Designing a nanobody against a flavodoxin-like protein

Our target was a flavodoxin-like domain-containing protein from Salinispira pacifica, and the sequence used may be just one domain of it. The site combined helices rich in hydrophobic side chains with neighbouring loops, and included several arginines.

The target sequence: MRTVRAGRSFRKPEASQEQEMKTIEIVYASKTGTSKDVARRIAENLNSALKPAEIQAESVELSGRNGDSTPWAVIAGGPINGMRLRQDIGNFIDGEQLFAVFSVSYLVKHARKMWQKSITRNVAEHASRAGAETYRVFGGRAESAMPGFARFLFGLPADMPMETLDMSEVDEWSGELAEKLRSRI

The starting binder, a nanobody: EVQLVESGGGLVQPGGSLRLSCAASGRSISDYIFGWFRQAPGKGRELVASIGFDDSDTYYPDSVEGRFTISRDNAKRMVYLQMNSLRAEDTAVYYCAAIPEDFFEEPRFYWGQGTQVTVSS

Predicted complex (target, then binder):
Amino acid sequence: MRTVRAGRSFRKPEASQEQEMKTIEIVYASKTGTSKDVARRIAENLNSALKPAEIQAESVELSGRNGDSTPWAVIAGGPINGMRLRQDIGNFIDGEQLFAVFSVSYLVKHARKMWQKSITRNVAEHASRAGAETYRVFGGRAESAMPGFARFLFGLPADMPMETLDMSEVDEWSGELAEKLRSRI
Amino acid sequence: EVQLVESGGGLVQPGGSLRLSCAASGRSISDYIFGWFRQAPGKGRELVASIGFDDSDTYYPDSVEGRFTISRDNAKRMVYLQMNSLRAEDTAVYYCAAIPEDFFEEPRFYWGQGTQVTVSS
């Protein structure tokens, strides 16, 4: 008899309607918005490619991430500082089990091969420590023209564009992620 | 912020060797990449060596490759340039330069005052 607990009300049972919603978080760190734009594009592409009512992808800034979340899969990425992932996102990646890792780098497309290899090795090492199935290093954006000294140090052409990020590469990688994620259902 | 002071320049005969040192002060150098530049009279500054965050990431232009070696010692806050088989064309003021890890977010450059290298018979 419920008279002892008359103050209680029915709540909709969580499982009464349908399958549980699977969530993918794309966790990013960004100062100038480049990694944010990439994370958002990945989330949009995954939502489109995975068209199911049961899978939802969301981009999440690292500094505002809900520590109690339990996503089905996590993708994480951020900018390259120097030749390494920025420390905050790098520390997050090293402390997690992730599905995939990405980064953005103004240099990776045009710098001397030694710098390209250094950047790629750093991201690959973070991805390996996180147990990620895959990783990708995308181009990036510069906030100002590259001064002559820095251009010579990195081996950059004088007419280097301010943006080396190619969103078609992000779209391609998102397709690869979607295929791998489907195989996990 | 880092301050750079070069030393080890001097007069040397062709075929000789010199080792330049770049002492860094102010903070740890583990988050900096370094380059050695040189400037001969009437010319612009020319990169002659660069080094990334660890010793395996080095670059040399053709004019000095095989003769010059850059290295770093983060514990001692030192960057070195070993110059062998020196030629008259290597005569210049040599500068140590550094770029911090966050250069692309906040561009900053650090130069030393330079050290003179003269290769003369």
């Amino acid at each position: 008899m419920r008279t002892v607990r008359a103050g209680r009300s029915f709540r909709k049972p969580e499982a009464s309607q349908e399958q549980e919603m699977k969530t993918i978080e794309i966790v990013y760190a960004s100062k100038t918005g480049t990694s944010k734009d990439v994370a958002r594009r990945i989330a949009e592409n995954l939502n489109s490619a995975l068209k199911p009512a049961e899978i939802q992808a969301e981009s999440v800034e690292l500094s505002g991430r809900n520590g109690d979340s339990t996503p089905w899969a996590v993708i994480a990425g951020g900018p390259i500082n120097g030749m390494r992932l920025r420390q905050d996102i790098g520390n997050f990646i090293d402390g997690e089990q992730l599905f995939a890792v990405f980064s953005v780098s103004y240099l990776v497309k045009h710098a001397r091969k030694m710098w390209q290899k250094s950047i790629t090795r750093n991201v690959a090492e973070h991805a390996s420590r996180a147990g990620a199935e895959t990783y990708r290093v995308f181009g990036g954006r510069a906030e100002s023209a590259m001064p002559g000294f820095a251009r010579f140090l990195f081996g950059l052409p004088a007419d280097m564009p301010m943006e080396t990020l190619d969103m078609s590469e992000v779209d391609e990688w998102s397709g690869e992620l979607a295929e791998k994620l489907r195989s996990r259902i | 912020e880092v301050q750079l002071v070069e030393s080890g320049g001097g007069l040397v005969q062709p075929g000789g060797s010199l080792r330049l040192s770049c002492a860094a002060s102010g903070r740890s150098i583990s988050d900096y990449i370094f380059g050695w530049f040189r400037q001969a009279p009437g010319k612009g500054r020319e990169l002659v060596a660069s080094i990334g965050f660890d010793d395996s990431d080095t670059y040399y232009p053709d004019s000095v490759e095989g003769r010059f070696t850059i290295s770093r010692d983060n514990a001692k806050r030192m960057v070195y340039l070993q110059m062998n088989s020196l030629r008259a064309e290597d005569t210049a003021v040599y500068y140590c330069a550094a770029i911090p890890e966050d250069f692309f977010e906040e561009p900053r450059f650090y130069w030393g005052q330079g050290t003179q290298v003269t290769v003369s018979s």

Residues are numbered sequentially along each chain, not by an antibody scheme. Every structure and every change in binding described here was computed, and none was checked by measurement.

In the starting model, the nanobody's framework and CDR3 loop gathered around the target's Phe149, Ala150, Leu153 and Phe154. CDR2 reached the target's Arg112, Met114 and Arg121, while all three CDR loops touched the target loop running from Gly82 to Arg84. Each variant added one mutation to the current lead, meaning the best design up to that point, and was compared with it.

We begin in CDR3 with Phe104Gly, which was predicted to stabilize the complex. The phenylalanine had rested against the target's Tyr106, Leu107, Met146 and Phe154, whereas glycine only grazed Gly82. Elsewhere a few contacts disappeared, but the binder's Glu101 gained a backbone hydrogen bond to target Met83, and its Arg45 met target Phe149. Losing the ring and gaining flexibility may have let the loop settle differently. This variant became the current lead.

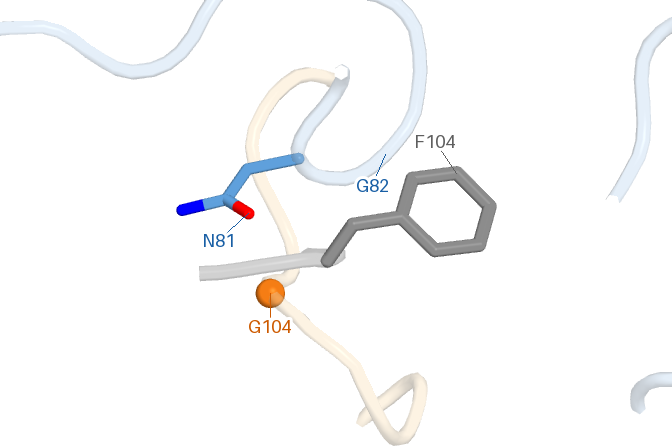
Phe104Gly, with the old binder laid onto the new pose, showing the old side chain in gray, the new residue in orange and target Asn81 and Gly82 in blue. Throughout, dashed lines are the polar contacts of just the one model drawn; some don't hold up in repeat predictions, and the text doesn't count them.

Further along CDR3, Phe109Trp came out far behind in the prediction. Both rings lay against the target's Phe149, Ala150 and Leu153, so the contacts did not explain the drop. Perhaps the larger indole fitted that helical surface less comfortably. Phe109 stayed.

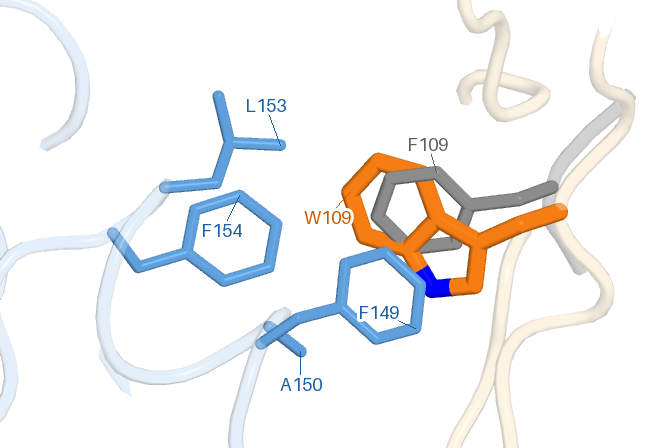
Phe109Trp beside target Phe149, Ala150, Leu153 and Phe154.

With Ser50Val, in CDR2, predicted affinity was lower. Serine had only brushed the target's Met114, Trp115 and Leu153, and valine made fuller contact with all of them, although the binder's Arg45 lost target Phe149. A hydrophobic group would ordinarily suit such neighbours, but a branched side chain may have crowded this spot. The mutation was dropped.

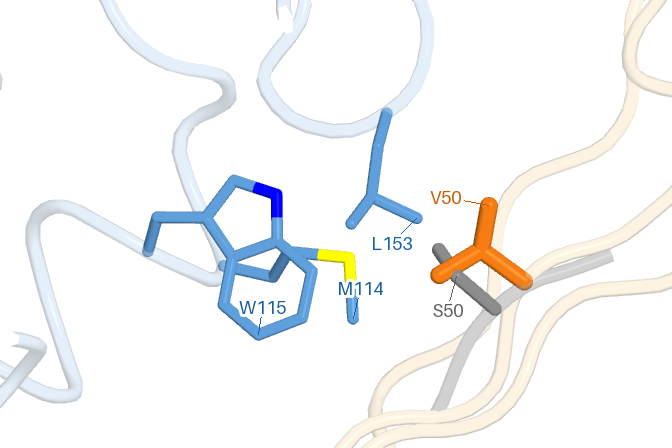
Ser50Val with target Met114, Trp115 and Leu153.

Thr58Ile, also in CDR2, was expected to hurt badly. The threonine had made only glancing contact with target Met114, and the variant could not be placed reliably on the target. Isoleucine removes a hydroxyl and adds bulk, but so faint a contact offered little explanation for the loss. Threonine was retained.

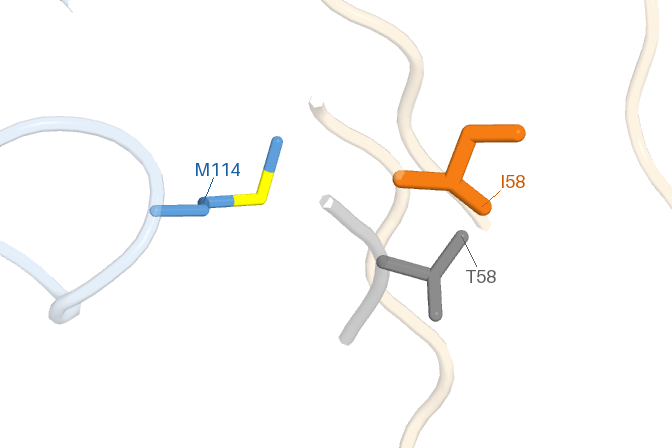
Thr58Ile near target Met114.

Back in CDR3, Phe103Ile was predicted to destabilize the complex severely. In the current lead, this phenylalanine nestled among the target's Gly82, Met83, Leu107 and Phe154. With isoleucine, no trustworthy bound arrangement emerged, which suggested that a hydrophobic side chain was not enough without the reach and flat face of a ring. The lead was unchanged.

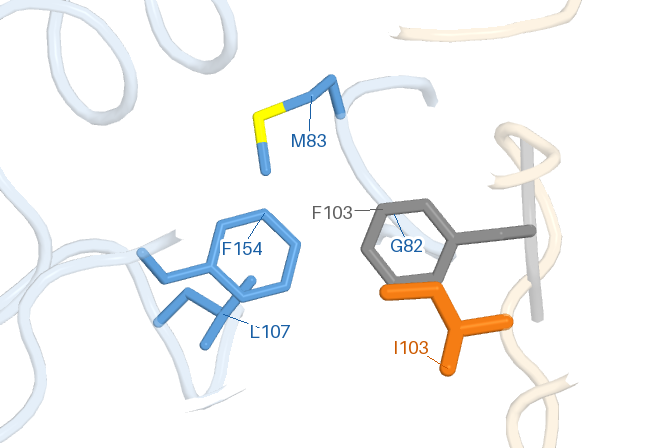
Phe103Ile among target Gly82, Met83, Leu107 and Phe154.

The CDR2 mutation Phe53Leu came out ahead in the prediction. Phenylalanine had leaned on target Met83, while leucine had no lasting contact with the target. The gains appeared elsewhere: the binder's Tyr59 formed a hydrogen bond to target Arg112, and its Glu101 and Asp102 settled against target Met83 and Arg84, respectively. The smaller side chain may have made room for CDR3. Leu53 joined Gly104 in the current lead.

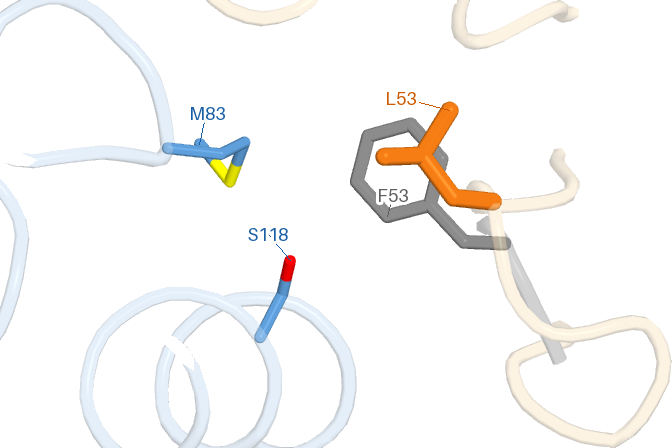
Phe53Leu with target Met83 and Ser118.

Predicted affinity was much lower with Tyr59Asp, in CDR2. Aspartate exchanged the tyrosine's hydrogen bond to target Arg112 for a salt bridge and also touched Met114. However, the binder's Asp57 lost target Met114, and its Ile99 lost target Leu153. A charge pair carries a cost in shedding water, and it apparently could not replace an aromatic ring beside the arginine. Tyr59 was kept.

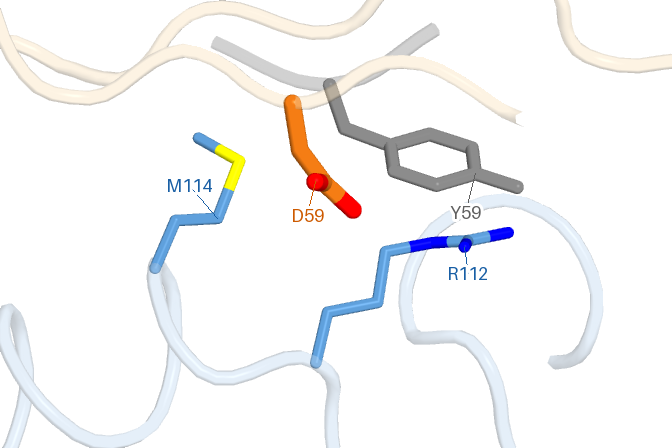
Tyr59Asp next to target Arg112 and Met114.

Phe103Met was expected to hurt a great deal. Methionine still reached the target's Gly82 and Phe154, but gave up Met83, Leu107 and the backbone hydrogen bond to Gly82. Other losses included the bond between binder Tyr59 and target Arg112, and a new salt bridge from binder Asp54 to target Arg121 did not compensate. A flexible chain probably filled this space less well than the ring, which remained in the lead.

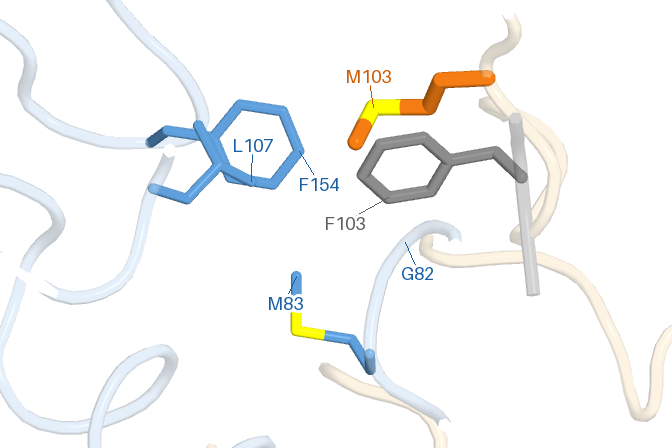
Phe103Met amid target Gly82, Met83, Leu107 and Phe154.

The variant carrying Phe109Lys came out behind in the prediction. Lysine kept contact with target Phe149 but let go of Ala150 and Leu153. Its hydrocarbon stem can stand in for part of a ring, yet a slender, charged side chain seemed a poorer cover for this hydrophobic patch. It was not carried forward.

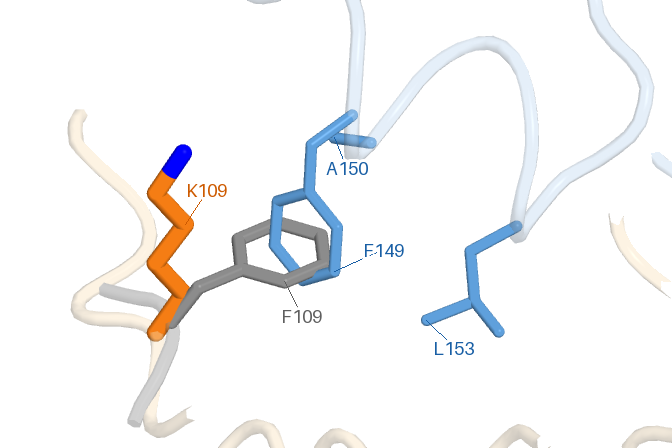
Phe109Lys facing target Phe149, Ala150 and Leu153.

For Glu101Trp, in CDR3, predicted affinity was far lower. Tryptophan preserved the backbone hydrogen bond to target Met83 and still touched Met83 and Arg84. The salt bridge to Arg84 disappeared, as did the contact that binder Asp102 made with it. This variant alone could not separate lost charge from added bulk, though a large ring may have sat awkwardly against the target loop. The lead stood.

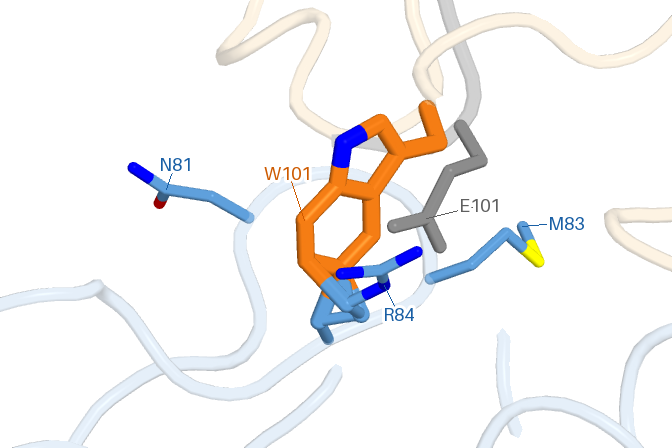
Glu101Trp alongside target Asn81, Met83 and Arg84.

Phe103Trp left predicted affinity about the same. Tryptophan covered the target's Gly82, Met83, Leu107 and Phe154, just as phenylalanine had, although the backbone hydrogen bond to Gly82 was lost. Set beside isoleucine and methionine, this suggested that a broad aromatic face mattered more here than that bond. With no clear gain, the lead kept phenylalanine.

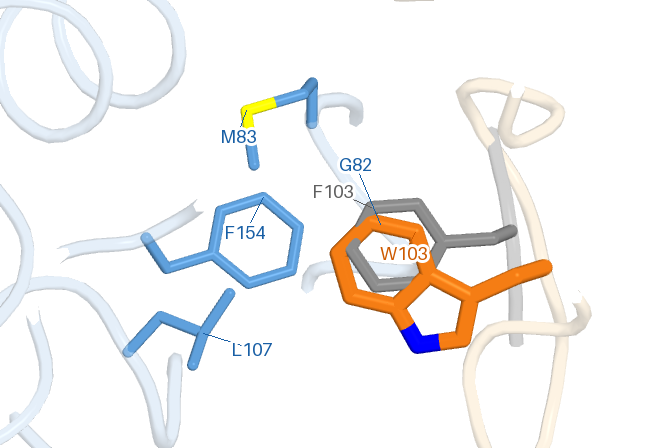
Phe103Trp with target Gly82, Met83, Leu107 and Phe154.

In CDR2, Ser50Asp was predicted to destabilize the complex greatly. The modelling found no dependable position for this variant on the target. Serine had sat just within reach of the target's Met114, Trp115 and Leu153, and a carboxylate there would probably lose water without finding a positive partner. Serine remained.

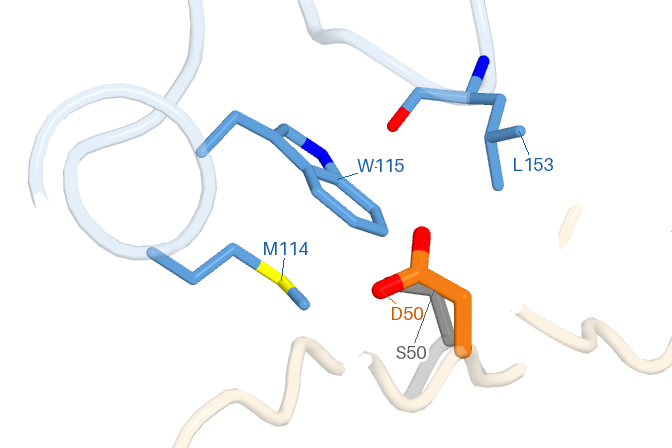
Ser50Asp, laid onto the earlier design's pose, near target Met114, Trp115 and Leu153.

Glu101Ala was expected to help. Alanine gave up the salt bridge and side-chain contact with target Arg84, but held on to Met83 and the backbone hydrogen bond with it. The binder's Glu105 also gained a hydrogen bond to the backbone of target Glu143. The charge at position 101 thus appeared dispensable, making bulk the likelier problem with tryptophan. Ala101 entered the current lead.

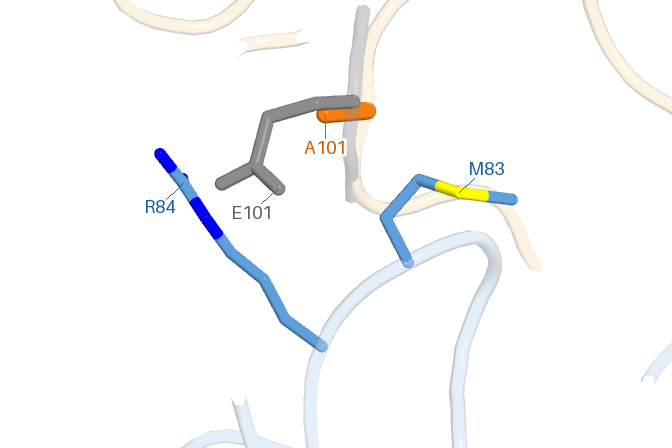
Glu101Ala beside target Met83 and Arg84.

Tyr59Arg fell far behind in the prediction. Tyrosine had both lain against target Arg112 and hydrogen-bonded to it, whereas the arginine variant gave no convincing model of the complex. Repulsion between positive charges was a plausible contributor. Since aspartate had also fared poorly, however, the position seemed to favor tyrosine's neutral, polar ring over either charge, and tyrosine stayed.

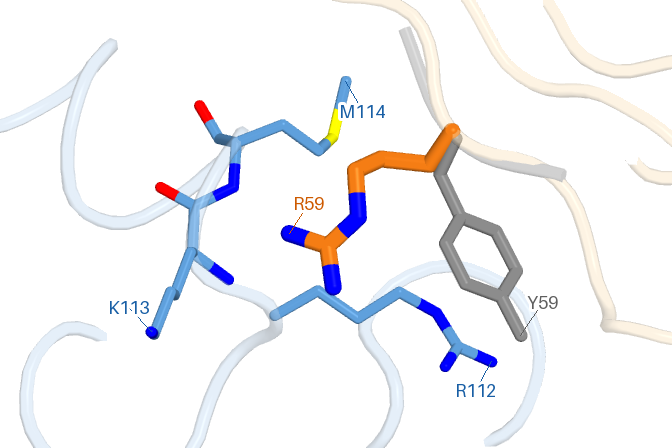
Tyr59Arg, overlaid on the earlier design's pose, with target Arg112, Lys113 and Met114.

With Ala101Leu, predicted affinity was sharply lower. Leucine touched target Arg84 as well as Met83, but lost the backbone hydrogen bond to Met83. Binder Phe103 likewise lost its backbone bond to target Gly82, and binder Asp57 its salt bridge to target Arg121. As with tryptophan, a bulky hydrophobic group seemed to disturb the close fit between the loops. The lead kept alanine.

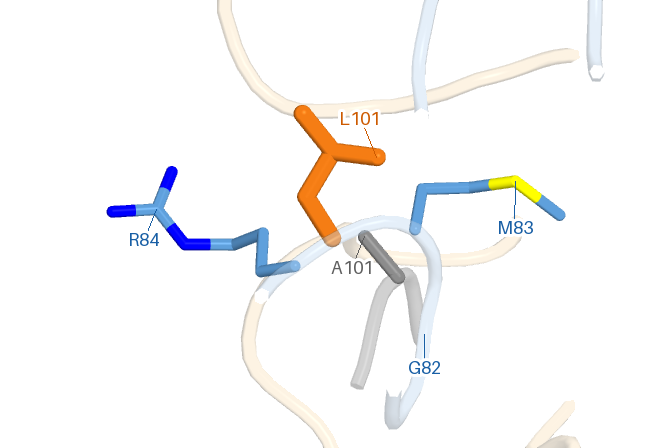
Ala101Leu against target Gly82, Met83 and Arg84.

Asp57Glu, in CDR2, came out roughly level in the prediction. The longer acid maintained the salt bridge to target Arg121 and traded contact with Met114 for contact and a hydrogen bond with Ser118. Meanwhile, binder Glu105 parted from target Glu143. The gains and losses may have cancelled, and aspartate was retained.

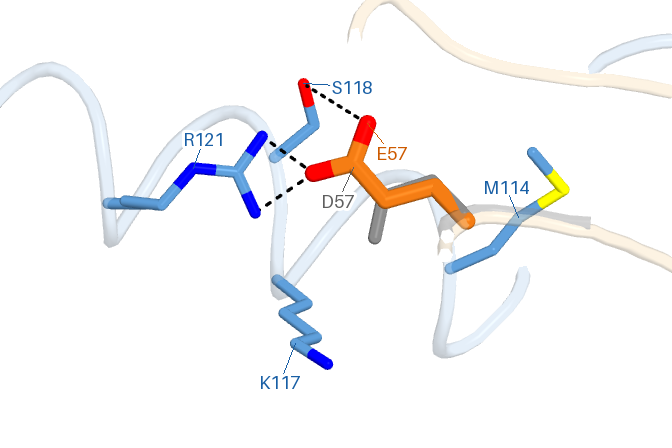
Asp57Glu with target Met114, Lys117, Ser118 and Arg121.

The best design overall therefore carried Phe53Leu, Glu101Ala and Phe104Gly. It came out far ahead of the starting nanobody in the prediction, and its interface was modelled with confidence.

Its sequence: EVQLVESGGGLVQPGGSLRLSCAASGRSISDYIFGWFRQAPGKGRELVASIGLDDSDTYYPDSVEGRFTISRDNAKRMVYLQMNSLRAEDTAVYYCAAIPADFGEEPRFYWGQGTQVTVSS

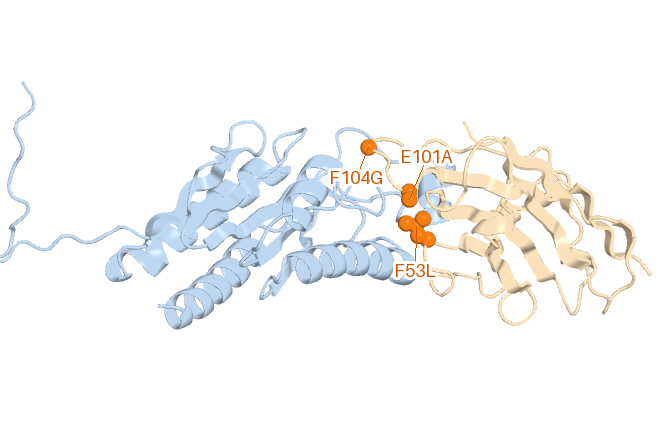
The whole final complex, with the target in pale blue, the binder in pale orange and the changes Phe53Leu, Glu101Ala and Phe104Gly as orange spheres.

So what did this target want from a binder? The predictions favored hydrophobic cover for the target's Phe149, Ala150 and Leu153, supplied by the binder's Phe109 together with Phe37, Leu47, Ile99 and Trp111. Of those binder positions only 109 was varied, and phenylalanine beat both a larger ring and a charged chain. They also favored an aromatic residue at binder position 103, spanning the target's Gly82, Leu107 and Phe154, and a tyrosine at 59 beside target Arg112. Either acid served at 57, opposite target Arg121.

Around those anchors, the predictions favored less bulk on the binder: glycine at 104, leucine at 53 and alanine at 101, where the backbone paired with target Met83. They argued against large hydrophobic groups at 101, nonaromatic replacements at 103, either charge at 59, valine or aspartate in place of Ser50, and isoleucine in place of Thr58. An extra contact or salt bridge was no guarantee of higher predicted affinity, and every mutation that was kept made a side chain smaller.